# A nanobody against a GrpB family protein

The surface under review belongs to a GrpB family protein from Gammaproteobacteria, whose sequence here may represent a single domain. It spans several helices, a few strand residues and a loop, and mixes hydrophobic side chains with charges of both signs. The binder was a 116-residue nanobody (VHH).

Target: LDIFVGVDKQQLERSVSALKQLGFEEKRDTLRTHQLCMLESTNEQDVALQVVELGSEFECFLTFRDKLRENSSLVGEYNSLKRECEGLEANAYREKKSAFIEGVLSSQ

Starting nanobody: QVQLQESGGGLVQAGGSLRLSCVASGRISSNSPMVWFRQAPGKERKFVAAIFGKLTIYAESVKGRFTISRDNAKNTVHLQMNSLKPEDTAVYYCHSQDLFVNQHYWGKGTQVTVSS

Both chains are numbered sequentially, without an antibody numbering scheme. Every structure and every gain, loss or neutral effect described here was estimated by computation, not measured. Each variant was built on the best design so far, called the template, and compared with it.

## The three CDR loops

F100R, in CDR3, was predicted to bind worse than the starting nanobody, which remained the template. The mutation traded an aromatic ring for a positive charge, but neither design had a reliable pose, so contacts could not explain the result.

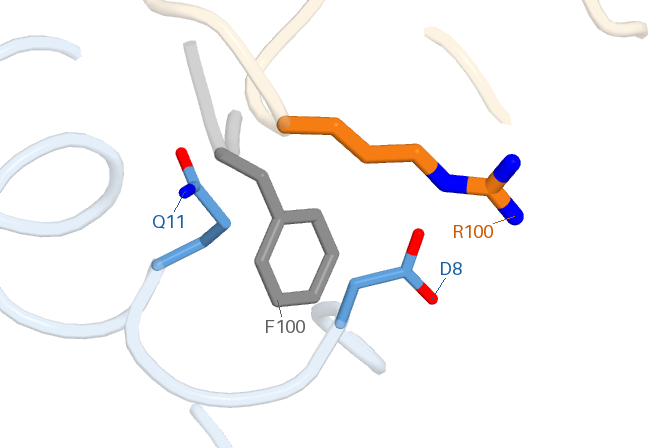
F100R near target D8 and Q11, with the old binder laid onto the new pose, the old side chain in gray, the new one in orange and target residues in blue. The close-ups each come from a single predicted structure, whose polar contacts are dashed; the text follows the consensus of the predictions, so the two can differ.

G53R, in CDR2, was expected to help and became the template. With glycine there had been no dependable placement; with arginine the nanobody settled on the target and formed a salt bridge to its E57. A long, positive side chain reaching an exposed helical glutamate plausibly helped fix the orientation.

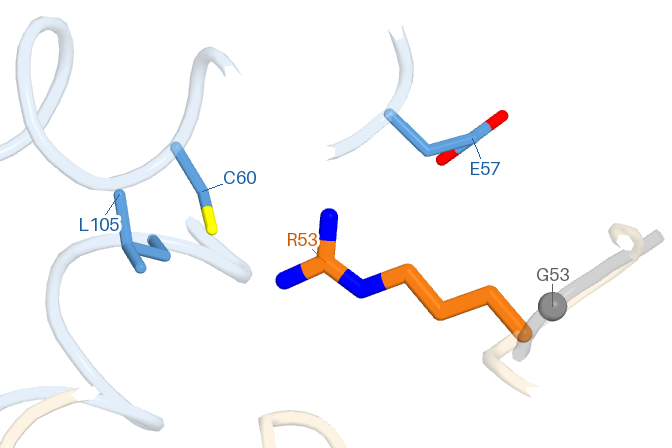
G53R with target E57, C60 and L105.

P33M, in CDR1, left predicted binding about the same and was not kept. Proline had rested against L31 in the target's loop, and methionine reached target F58 as well. Binder R27 gained a salt bridge to target E95, while binder V35 and F37 lost their packing on the loop, so gains and losses may have cancelled.

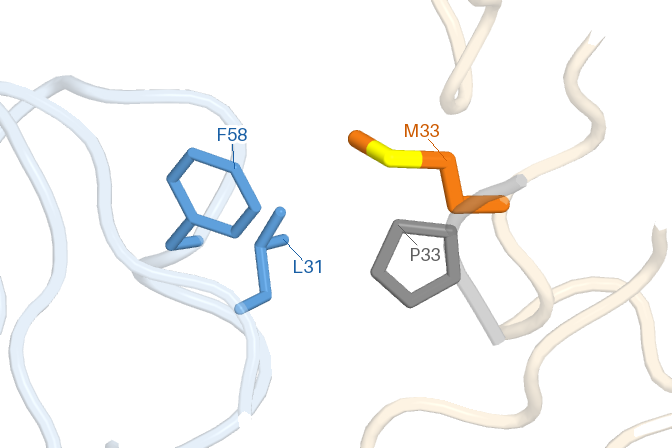
P33M with target L31 and F58.

N31D, also in CDR1, was predicted to bind worse and was dropped. Asparagine had only grazed target I101, E102 and L105, yet with aspartate the pose became uncertain. A negative charge may have been unwelcome beside a glutamate and two hydrophobic side chains.

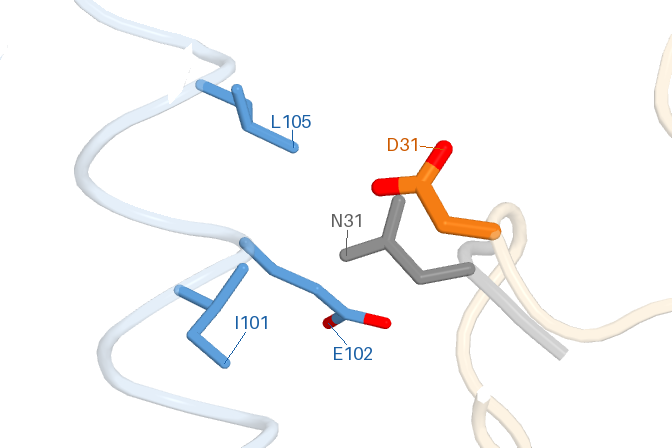
N31D with target I101, E102 and L105.

## The target's helical face

V101E, in CDR3, was predicted to bind better and joined G53R in the template. Valine had lain against target R94 and K97 without offering either a countercharge. In a shifted pose, glutamate formed salt bridges to target K82 and K97, and both packed against and hydrogen-bonded to target Y78. Binder D98 also paired with target K97, although binder S30 let go of target E102. This basic patch appeared to suit an acid.

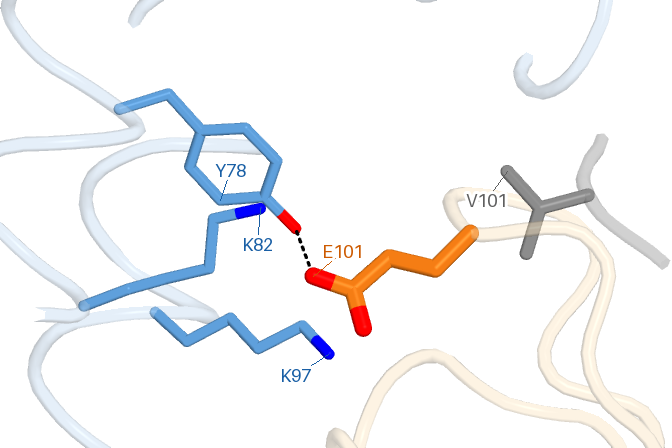
V101E with target Y78, K82 and K97, the old binder laid onto the new pose.

N31H made no appreciable difference to predicted binding, and the template stood. In the shifted pose, this CDR1 asparagine hydrogen-bonded to target E102. Histidine preserved that bond and added packing on target I101 and E102, without evident benefit.

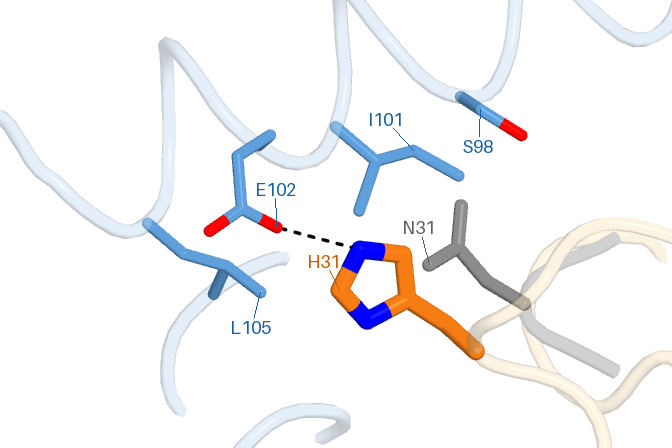
N31H with target S98, I101, E102 and L105.

N31F was expected neither to help nor to hurt, and was set aside. Phenylalanine gave up the hydrogen bond and instead lay across target C60, I101, E102 and L105. The site evidently had room for a ring, with nonpolar contact perhaps making up for the lost bond.

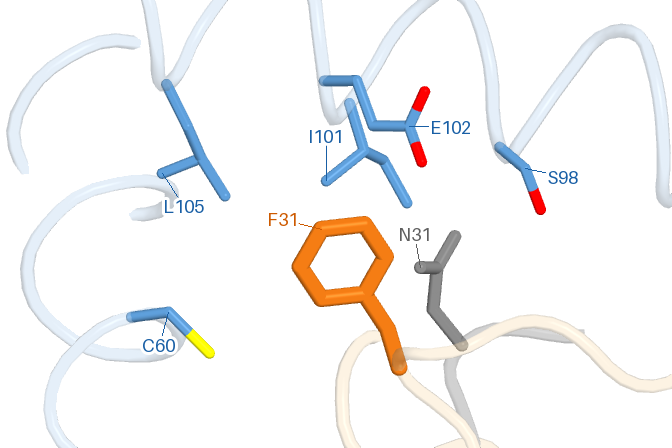
N31F with target C60, S98, I101, E102 and L105.

F100A was expected to hurt and was not adopted. The CDR3 phenylalanine had sat among target C60, F61, F64 and I101, whereas alanine reached only F61 and F64. A new salt bridge from binder K54 to target E57 did not make up the difference. This hydrophobic pocket probably needed a large nonpolar occupant, which would also fit the earlier result with arginine.

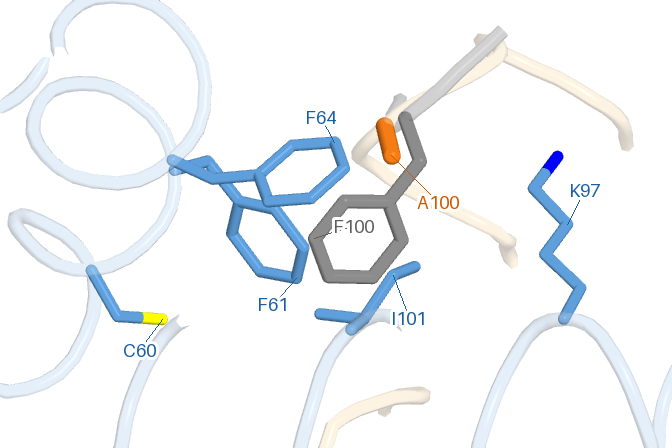
F100A with target C60, F61, F64, K97 and I101.

P33A+R53H, spanning CDR1 and CDR2, was predicted to bind worse, so the template was unchanged. Alanine kept little of proline's contact with target L31. Arginine, which in this template paired with target E102, gave way to a shorter, mostly neutral histidine that only brushed target E57. The pose moved, and binder D98 lost its salt bridge to target K97. Either mutation, or both, could have been responsible.

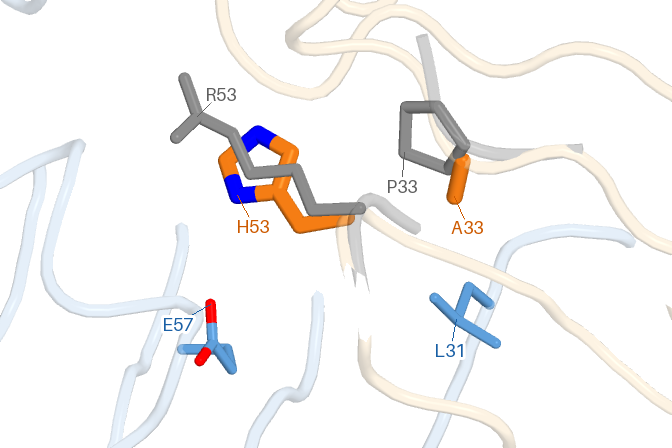
P33A+R53H with target L31 and E57, the old binder laid onto the new pose.

G26L, at the start of CDR1, had little effect on predicted binding and was not retained. Glycine had hardly reached target A90, Y93 and R94; leucine packed on A90, N91 and R94, and binder R27 gained a salt bridge to target E95. Covering this polar edge with a hydrophobic group apparently offered little.

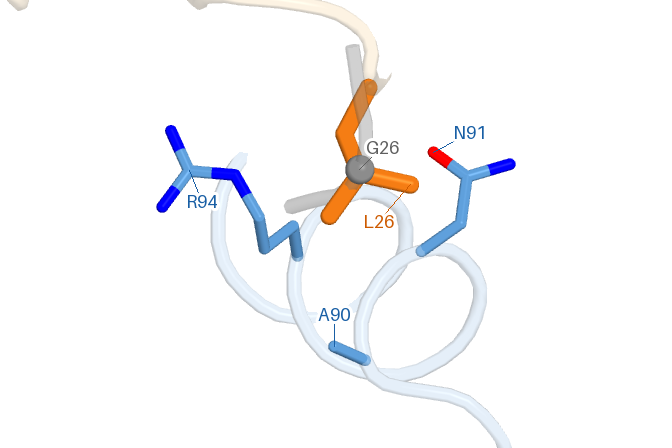
G26L with target A90, N91 and R94, the old binder laid onto the new pose.

## CDR3 over the loop and strands

Q97E, at the base of CDR3, was predicted to bind better and was carried forward. Glutamine had packed on target T30, L31 and M38 and hydrogen-bonded to the L31 backbone. Glutamate, similar in shape but charged, kept only the M38 contact, and binder I57 lost its packing on target T33. The contacts did not explain the improvement.

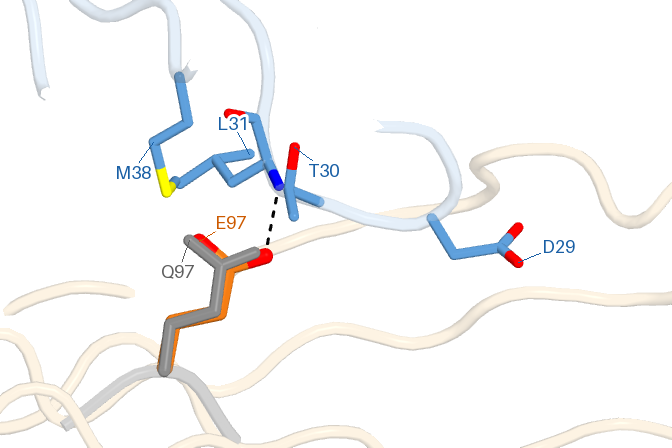
Q97E with target D29, T30, L31 and M38.

L99F, further along CDR3, was expected to hurt, and leucine stayed. It had fitted against target L36, M38 and F61; phenylalanine touched these and target Q50 too. Elsewhere, binder R27 and S29 lost contacts with target K97, while new ones formed with target R94 and E95. The larger, flatter side chain may have disturbed how the nanobody sat.

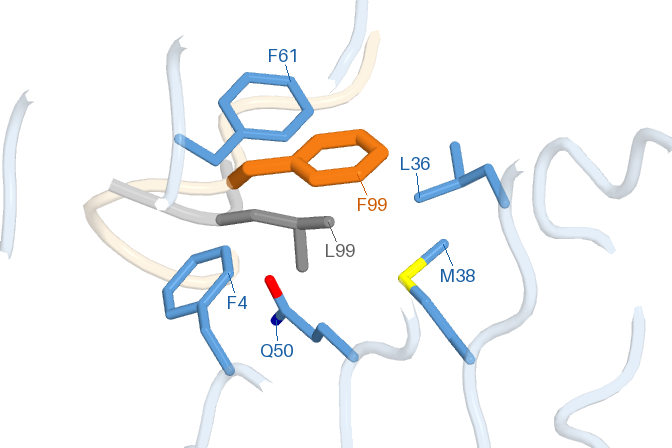
L99F with target F4, L36, M38, Q50 and F61.

## CDR1 against the C-terminal helix

S29R was predicted to bind far worse and was discarded. Serine had packed on target K97 and hydrogen-bonded to target S98. Arginine held on to S98 alone, while binder R27 and S30 lost hydrogen bonds to the same helix. A positive charge near target K97 may have been unfavorable, though the contacts left the size of the drop unexplained.

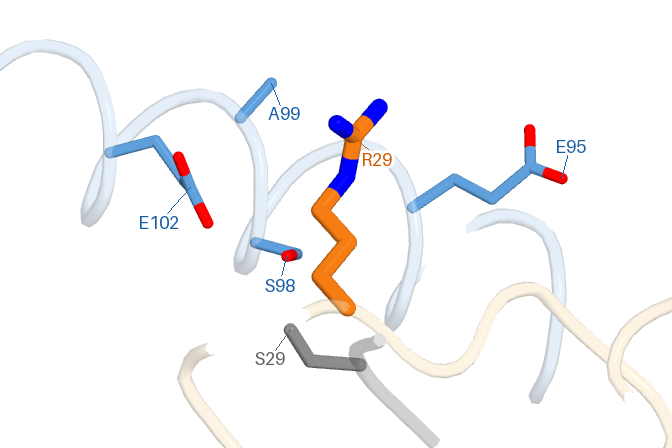
S29R with target E95, S98, A99 and E102, the old binder laid onto the new pose.

S29W+N31Y was predicted to bind better and became the new template. In place of serine's contacts with target K97 and S98, tryptophan covered target S98, I101 and E102 and hydrogen-bonded to E102. Asparagine had hydrogen-bonded to target S98 and E102; tyrosine instead packed on target C60, E102 and L105. Binder E101 also gained a hydrogen bond to target Y93. Broad aromatic coverage of the helix may have outweighed the polar contacts lost, including backbone bonds from binder R27 and S30. Neither mutation was tested alone, so the credit belonged to the pair.

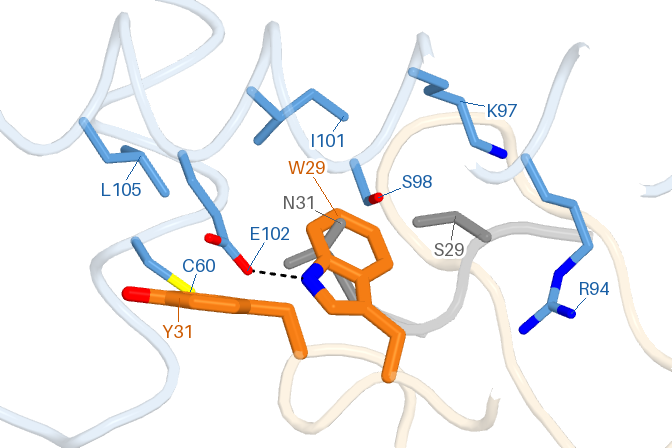
S29W+N31Y with target C60, R94, K97, S98, I101, E102 and L105.

## Around target E57, F58 and L31

L55V+I57F, both in CDR2, was predicted to bind about as well as the template and did not replace it. Leucine had packed on target F58, while the shorter valine lay against target E57. Isoleucine had scarcely met target T33 and F58, and phenylalanine packed on both. One hydrophobic side chain seemed to take over from the other at F58.

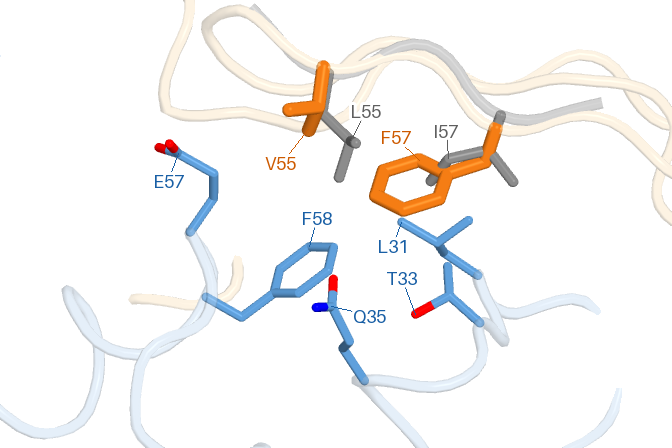
L55V+I57F with target L31, T33, Q35, E57 and F58.

K54R, in the same loop, was neutral for predicted binding, and lysine was retained. Both side chains formed a salt bridge to target E57, although only lysine also packed against it. Either positive group appeared to serve.

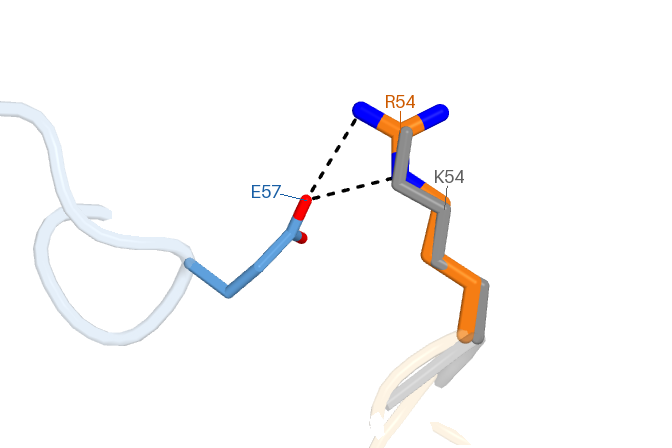
K54R with target E57.

I57F alone brought no clear change in predicted binding and was left out. The ring again reached target T33 and F58 better than isoleucine had, but binder L55 lost its packing on F58. This suggested that the two positions shared a small patch with little more to offer.

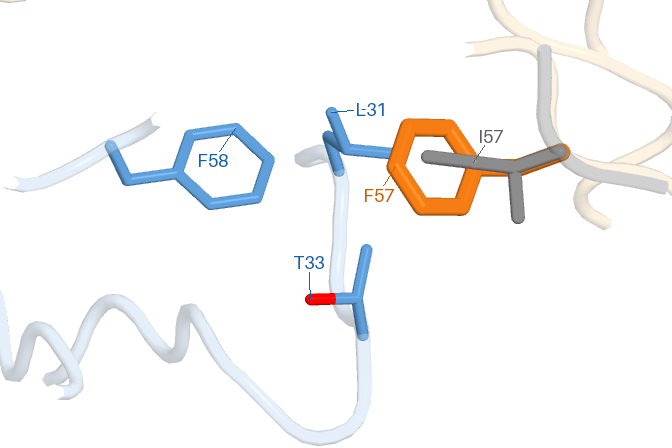
I57F with target L31, T33 and F58.

V35M, at the end of CDR1, was predicted to bind much like the template and was not taken up. Valine and methionine both packed on target L31. Binder R45 gained a salt bridge to target D29, but binder A50 and E97 lost packing on L31, so the longer side chain seemed only to redistribute contacts.

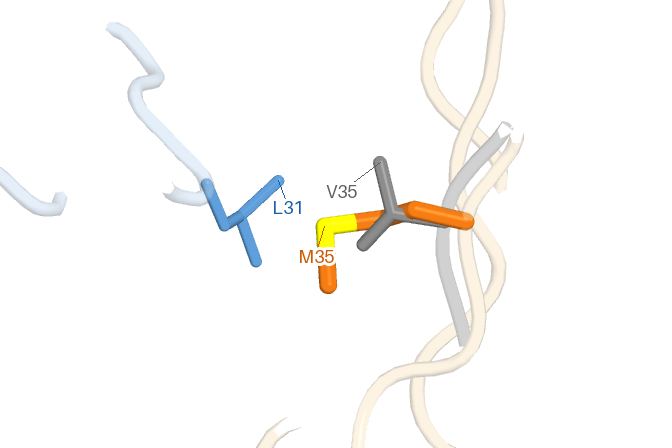
V35M with target L31.

## The interface as a whole

The best design carried S29W+N31Y+G53R+Q97E+V101E. It had a confidently modelled interface and was predicted to bind far better than the starting nanobody.

Final nanobody: QVQLQESGGGLVQAGGSLRLSCVASGRIWSYSPMVWFRQAPGKERKFVAAIFRKLTIYAESVKGRFTISRDNAKNTVHLQMNSLKPEDTAVYYCHSEDLFENQHYWGKGTQVTVSS

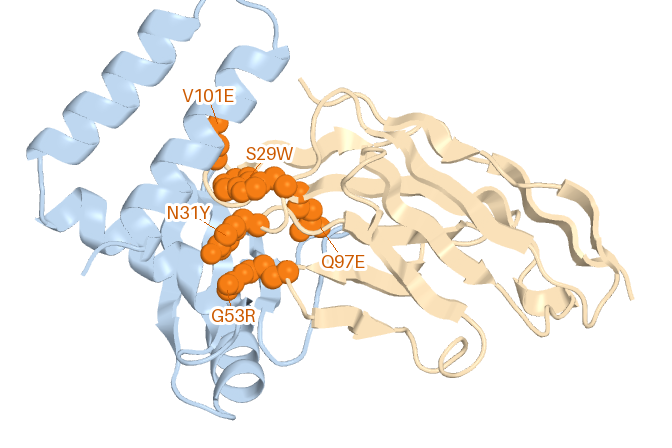
The final complex, with the target in pale blue, the binder in pale orange and side chains that differ from the start as orange spheres.

The predictions favored a hydrophobic center in CDR3: a large nonpolar side chain at binder position 100 against target F61, F64 and I101, and leucine at 99 against target L36, M38 and F61. Beside it, they favored the aromatic pair W29 and Y31 in CDR1, covering the target from S98 to L105.

Around that center, the predictions favored complementary charges. In the final model, binder R53 and K54 paired with target E57, binder D98 and E101 with target K97, and binder R27 with target E95. Binder E101 also hydrogen-bonded to target Y78 and Y93. Glutamate was preferred at binder position 97, for no clear reason; in this model it again contacted target T30 and L31. Binder P33, V35, A50 and the framework residue F47 surrounded target L31, though those contacts' individual worth was not established.

Extra hydrophobic bulk at binder positions 26, 33, 35 and 57 brought no predicted gain. The changes to avoid, by these predictions, were shrinking F100 or giving it a positive charge, enlarging L99 to phenylalanine, combining P33A with R53H, placing aspartate at 31 and, above all, placing arginine at 29.